# Side-chain changes in a minibinder against phosphoglycerate mutase

The binder covers one face of a helix and a neighboring patch on 2,3-bisphosphoglycerate-dependent phosphoglycerate mutase from Actinomycetes. This surface mixes alanine, leucine and histidine with acidic side chains and exposed backbone. The binder has 63 residues and meets it with two helices.

Target sequence: MTPLVLLRHGESTANAGDVFAGHLDVPLTPAGVLEAHAAAAALAGWCPDAVHASPLVRASGTAEIVGSRLAPGVAVERHAALVERHYGVLQGLRRADARARFGAESVACWRRSPAGVPPGGESLEMLHERLRPYWLEVLMPRLESGRSVLVVAHGNSLRMLLAHVSGLELCDAIAVEIPTAAPLRPEVRLPAR

Starting binder sequence: SSMSEEEEDRALEEIIKAARELYRELRRNVDKGDERERRRARRILRILRALIREYERRKRARQ

This is the structural model for those sequences.
């Protein structure tokens, strides 16, 4: 039995436009909706006990599509901790425009360094820390009780959640590839009893 | 939500119809645009193809 599946939302309008979304509440594209249906098909036969999602519409919308197919009657639980990394001044900018405005090395540092903070936003370390109470107080107790959970969120929020769930160093978690709507079945490391 | 088998089949057919329509549109234009646009089109085409195959398989399994 699969205890946990992590799922990045399907393609959003920001992904299609190569735009930093972060906290901007951009919708799924028509292709993103179909990606969510493909994810449901790939997970067919698995019925999670709970479905958790970021409240941002691209993630909650993906969760409604997948959850209704896998576990009819299980409501999507929205958790603010699962919201994407806040990208500060980068939000709403195309990646090329951000590089032209702030320099390619600054943008790369903010995107990839654990401690780099885009002005007005949060670092990956900050994201990791705000996920800690969700992991310790919500997700881990569910998994310890033997319940299965589908978590639908975003690229960076899932990378940082994975660091908690699998006990990864942040640099290793940052490197994990998480394509839109591709289910990830992580190794879950629970504390010894 | 709970649906009858007939309602579920109709919903699946609508999903497949939408997937086939988008597949044809993207396939016609897959080599147009810059490299980022071409990579996006190829990624989406792979996903649409997989979705269509899976739902076709399910439809045959119900016969």
């Amino acid at each position: 039995m699969t205890p946990l599946v992590l799922l990045r939302h399907g393609e959003s309008t920001a992904n299609a436009g190569d735009v930093f979304a972060g906290h901007l509440d951009v919708p799924l594209t028509p292709a993103g909706v179909l990606e969510a249906h493909a994810a449901a098909a790939a997970l067919a036969g698995w019925c999670p006990d709970a479905v958790h999602a970021s409240p941002l519409v691209r993630a909650s919308g993906t969760a409604e599509i997948v959850g209704s197919r896998l576990a009819p009657g299980v409501a999507v639980e929205r958790h603010a901790a699962l919201v994407e990394r806040h990208y500060g001044v980068l939000q709403g900018l195309r990646r090329a425009d951000a590089r032209a405005r702030f320099g390619a090395e600054s943008v790369a540092c903010w995107r990839r360094s654990p401690a780099g903070v885009p002005p007005g936003g949060e670092s990956l370390e900050m994201l990791h820390e705000r996920l800690r109470p969700y992991w310790l107080e919500v997700l881990m107790p569910r998994l310890e009780s033997g319940r299965s959970v589908l978590v639908v969120a975003h690229g960076n929020s899932l990378r940082m959640l994975l660091a908690h769930v699998s006990g990864l160093e942040l640099c290793d978690a940052i490197a994990v590839e998480i394509p839109t709507a591709a289910p990830l079945r992580p190794e879950v490391r629970l504390p010894a009893r | 939500s709970s649906m009858s088998e007939e309602e579920e089949d109709r919903a699946l057919e609508e999903i497949i119809k939408a997937a086939r329509e988008l597949y044809r549109e993207l396939r016609r234009n897959v080599d147009k645009g810059d490299e980022r646009e071409r990579r996006r089109a190829r990624r989406i085409l792979r996903i649409l193809r997989a979705l269509i195959r899976e739902y076709e398989r399910r439809k045959r399994a119900r016969q």

All structures and binding effects here are computed, and only experiments could confirm them. Each variant is made from and compared with the baseline, the best design up to that point.

1. R36H, in the binder's second helix, increases predicted affinity greatly. Arg36 hydrogen-bonds to the backbone of target Ala16 and rests against Asp18. His36 keeps these contacts and also bonds to the backbone of Asn15, while binder Glu54 loses touch with target Ala41. The compact ring probably places its polar atoms better along this stretch of backbone. This variant becomes the baseline.

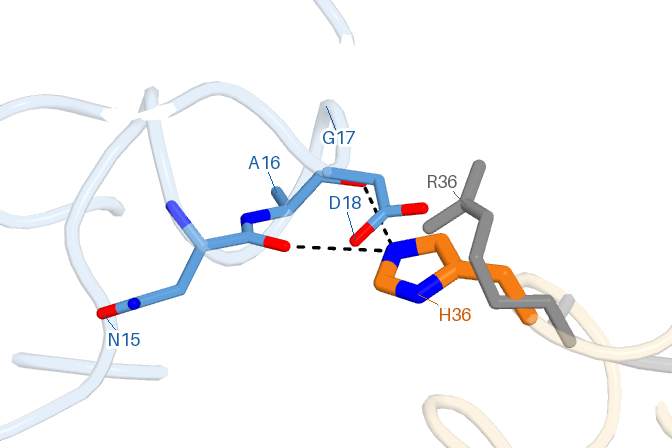
R36H beside target Asn15, Ala16 and Asp18, with the old side chain in gray, the new one in orange and target residues in blue. Throughout, dashed lines are the polar contacts of just the one model drawn; the discussion ignores those that don't recur across predictions.

2. E37Q leaves predicted binding essentially unchanged. Binder Glu37 has no consistent contact with the target, whereas Gln37 hydrogen-bonds to the backbone of target Ala16. The new bond may only repay the cost of displacing water, and the baseline keeps Glu37.

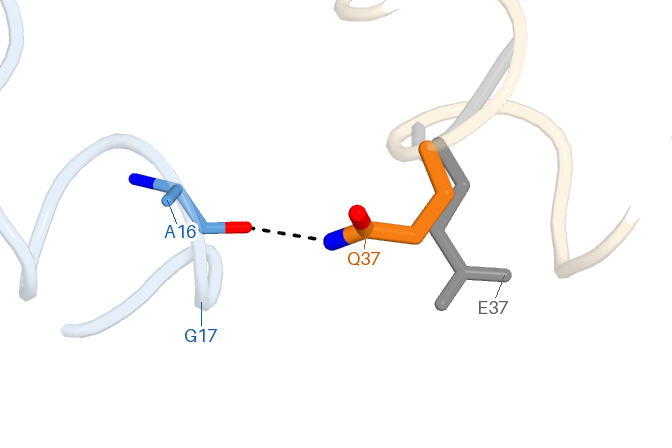
E37Q beside target Ala16 and Gly17.

3. With R40G, the binder is much less likely to bind, by the model. Arg40, a turn along from His36, forms a salt bridge with target Glu11 and lies against Glu11 and Ala16. The glycine variant has no reliably predicted placement. Removing the side chain likely costs both the charge pairing and the packing, and glycine may also loosen the helix.

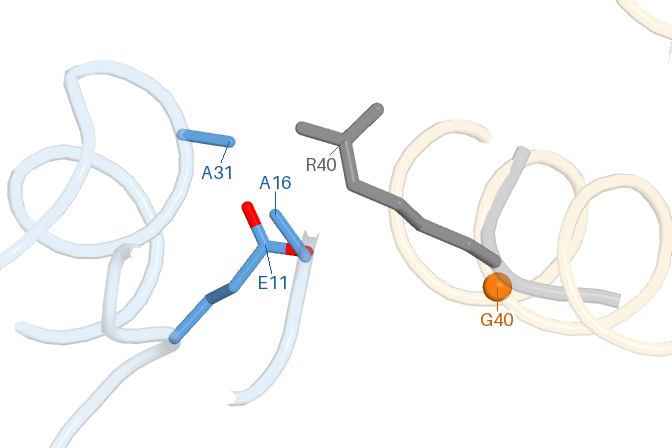
R40G laid onto the baseline's pose, near target Glu11, Ala16 and Ala31.

4. R43N makes predicted affinity fall sharply. From the middle of the second helix, Arg43 forms salt bridges with target Glu11 and Glu35 and a hydrogen bond with Thr180. Asn43 manages only a hydrogen bond to Glu35. A short, neutral amide seems unable to span these acidic residues or offset their charge.

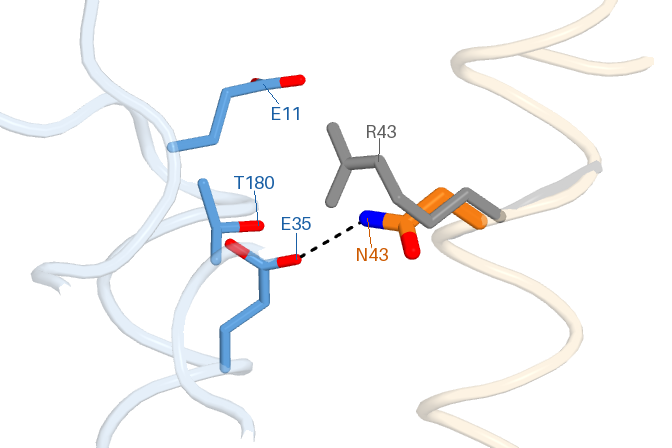
R43N with target Glu11, Glu35 and Thr180.

5. L51F is computed to be favorable. Leu51, farther along the second helix, contacts target Leu34 and Ala38, while Phe51 lies across His37, Ala38 and Ala41. The broad ring plausibly covers the shallow surface left by the alanines more fully. Binder Arg58 also no longer sits near the like-charged target Arg69, which may help. The change is carried forward.

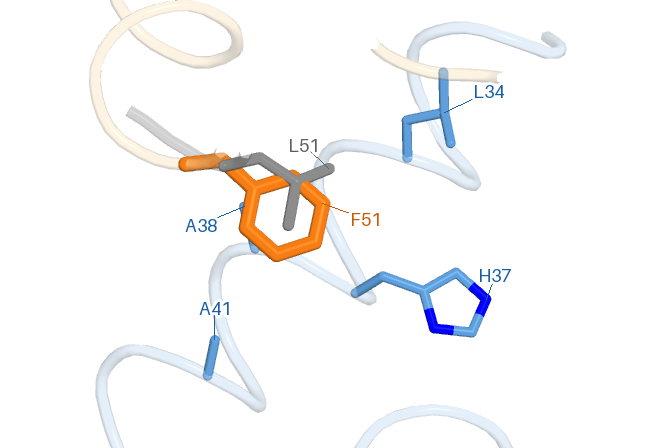
L51F with target Leu34, His37, Ala38 and Ala41.

6. I47A makes little difference to predicted affinity. Ile47, on the second helix, leans on target Glu35, and Ala47 only grazes Glu35 and Ala38. The isoleucine's packing therefore appears to contribute little, though it stays in the baseline.

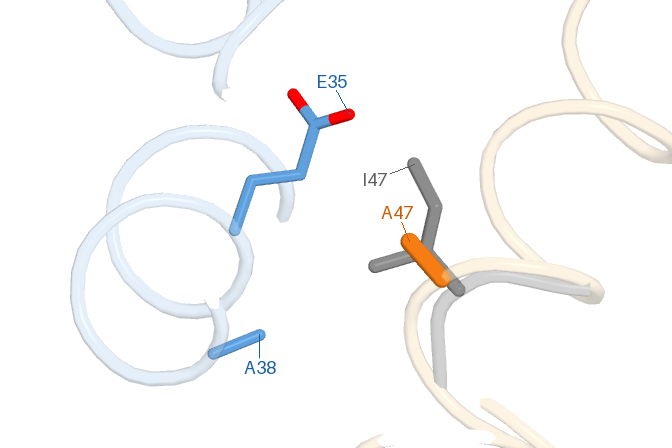
I47A near target Glu35 and Ala38.

7. H36L strongly reduces predicted binding. Binder His36 bonds to the backbone of target Asn15 and Ala16 and fits against Ala16 and Asp18. With leucine, the model cannot place the binder with confidence. A hydrocarbon side chain cannot make those hydrogen bonds, which is a likely cause.

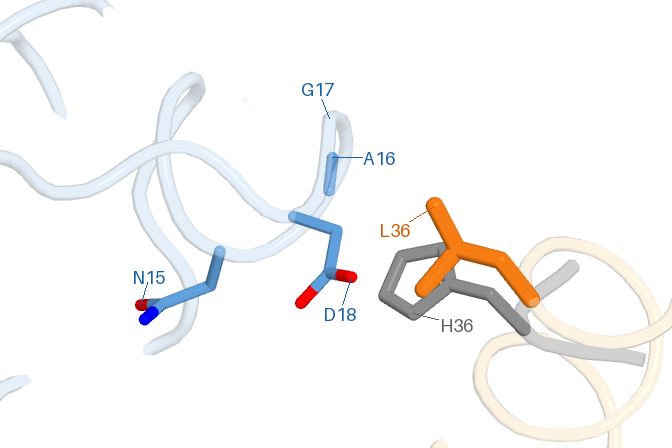
H36L beside target Asn15, Ala16 and Asp18.

8. H36Y is computed to be highly unfavorable. Binder Tyr36 still touches target Asp18 and bonds to the backbone of Asn15, but lacks histidine's bond to Ala16. A polar aromatic side chain is apparently not enough, and the size and bonding geometry of histidine seem to matter.

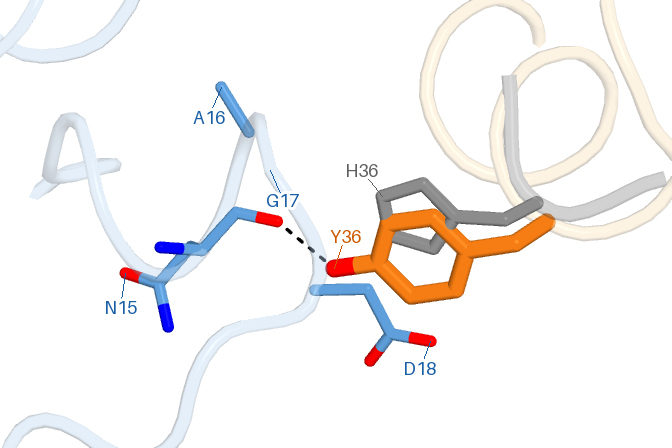
H36Y with the target segment from Asn15 to Asp18.

9. A18L, in the binder's first helix, decreases predicted affinity steeply. Ala18 makes only glancing contact with target Leu34, and so does Leu18. The contacts do not explain the loss.

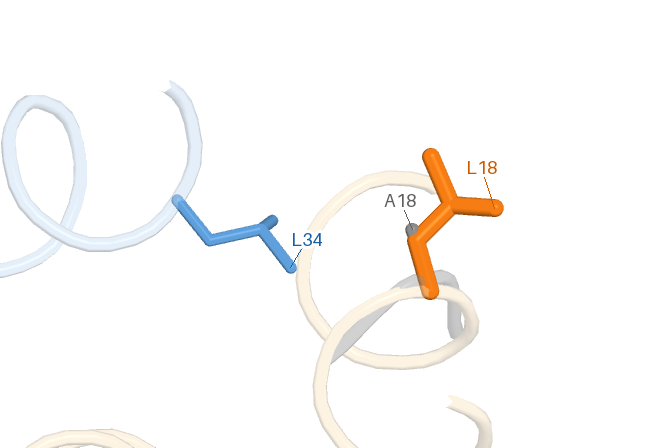
A18L next to target Leu34.

10. With L48M, predicted affinity rises. Leu48, on the second helix, sits against target Leu34, and Met48 holds that contact while extending to Glu35. Being longer and unbranched, methionine can probably follow the target helix more closely. Met48 joins His36 and Phe51 in the baseline.

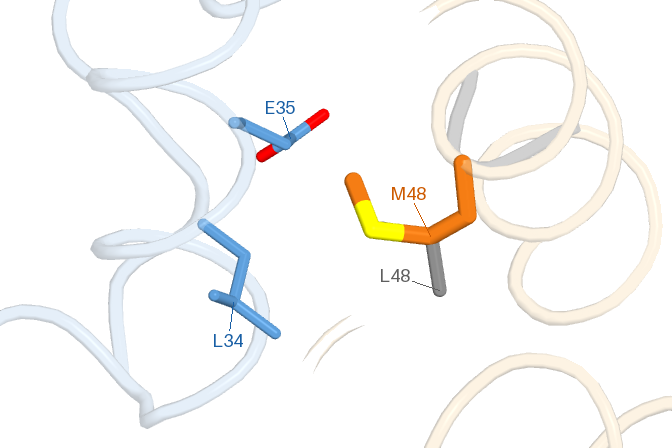
L48M with target Leu34 and Glu35.

11. H36D leaves the design far less likely to bind, by the model. In place of histidine's hydrogen bonds to the backbone of target Asn15 and Ala16, there is no dependable bound arrangement. Charged aspartate cannot donate a hydrogen bond from its side chain, and it may also be repelled by target Asp18.

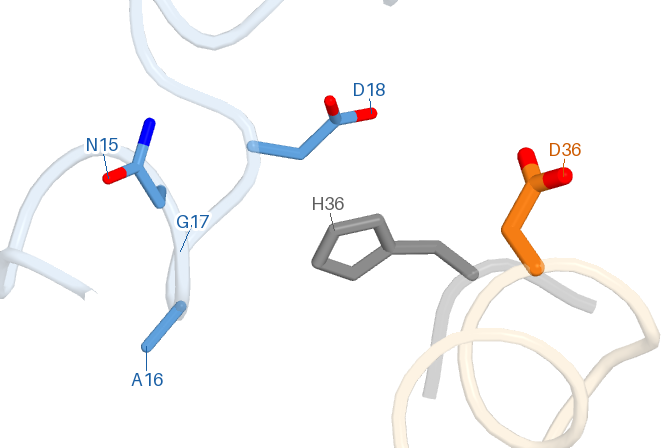
H36D laid onto the baseline's pose, beside target Asn15, Ala16 and Asp18.

12. A19V brings a large fall in predicted affinity. Ala19, on the first helix, just brushes target Leu34, and the valine variant's position on the target is uncertain. Branched valine might crowd this spot or weaken the helix, but so light a contact does not establish the cause.

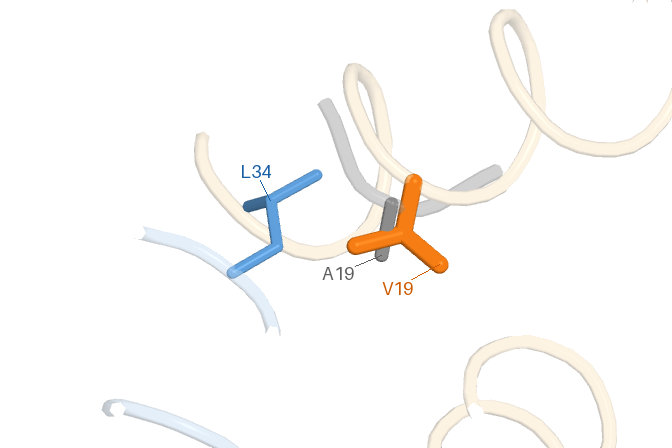
A19V near target Leu34.

13. After F51I, predicted binding is much reduced. Binder Ile51 touches target Leu34 and Ala38, giving up the ring's contacts with His37 and Ala41. A salt bridge appears between binder Asp34 and target Arg94 without making up the difference. Together with the leucine result, this suggests that the patch suits a flat ring better than a branched aliphatic group.

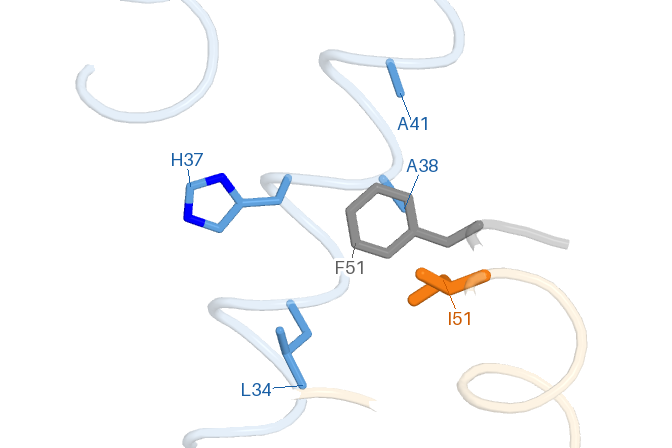
F51I with target Leu34, His37, Ala38 and Ala41.

14. A18E is computed to be about neutral. In this baseline, binder Ala18 rests against target Leu34, and Glu18 does likewise. Since glutamate is tolerated, size alone seems not to account for the earlier result with leucine, although the baselines differ. Ala18 is retained.

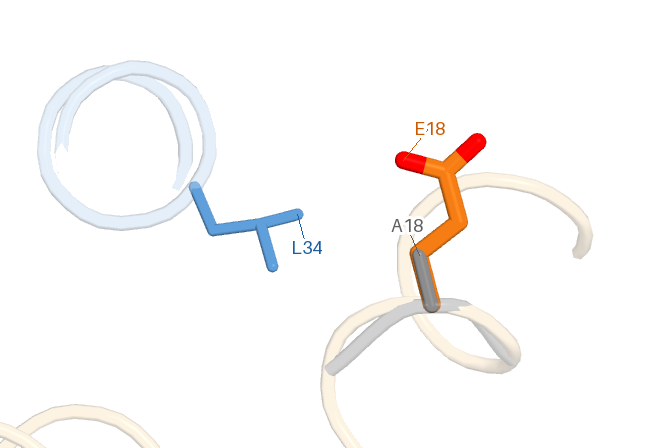
A18E next to target Leu34.

15. R40Y causes predicted affinity to decrease greatly. Binder Arg40 pairs with target Glu11 and lies along Ala16, whereas the tyrosine variant yields no trustworthy model of the complex. Tyrosine offers bulk and a hydroxyl, but these presumably cannot replace a positive charge on a flexible chain.

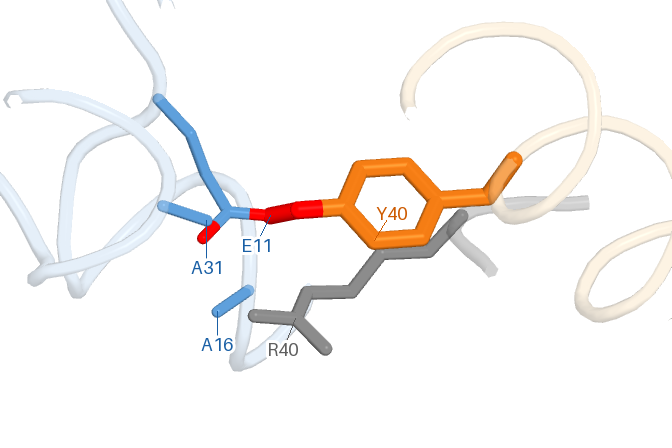
R40Y with target Glu11, Ala16 and Ala31.

16. R40H is computed to be strongly unfavorable. The model finds no convincing placement for the binder once Arg40 and its salt bridge to target Glu11 are gone. Histidine is shorter and mostly uncharged at neutral pH, so, as with glycine and tyrosine, the missing charge pairing is a likely explanation.

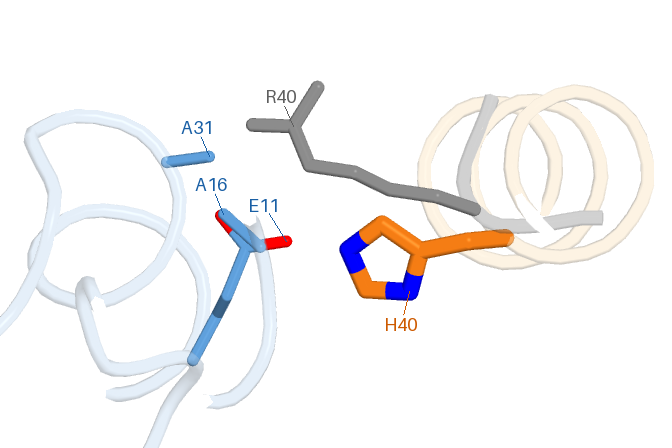
R40H laid onto the baseline's pose, near target Glu11, Ala16 and Ala31.

The best design overall is variant 10, which carries R36H, L51F and L48M. Its predicted binding is greatly improved over the start, and its interface is modelled with confidence.

Final binder sequence: SSMSEEEEDRALEEIIKAARELYRELRRNVDKGDEHERRRARRILRIMRAFIREYERRKRARQ

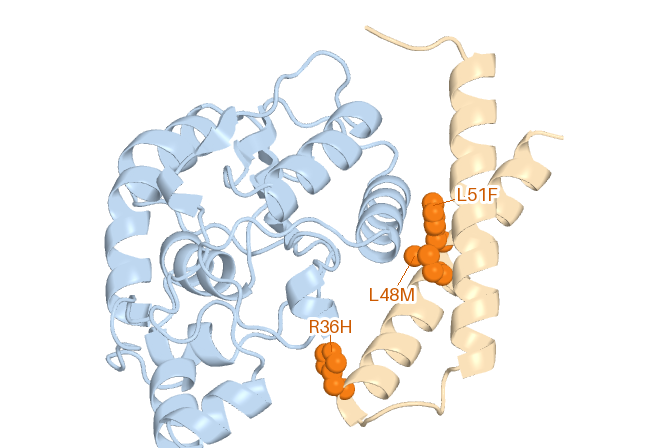
The final complex, with the target in pale blue, the binder in pale orange and the changed side chains His36, Met48 and Phe51 as orange spheres.

Against this target, the predictions favor a binder whose second helix runs from polar contacts to nonpolar ones. At the polar end, binder His36 hydrogen-bonds to the backbone of target Asn15 and Ala16. Long, positive side chains follow, with binder Arg40 pairing with target Glu11, and Arg43 with Glu11 and Glu35.

Along the target helix, the predictions prefer a flexible methionine at binder position 48, against target Leu34 and Glu35, and an aromatic ring at 51, across target His37, Ala38 and Ala41. Binder Ile15 and Leu22 add nonpolar contacts from the first helix, though no variant tests them. E37Q, I47A and A18E are each tolerated without predicted gain.

The predictions argue against replacing binder His36 with leucine, tyrosine or aspartate, removing the charge at 40 or 43, or putting isoleucine at 51. Where the first helix passes target Leu34, they favor alanine over leucine at binder position 18 and over valine at 19.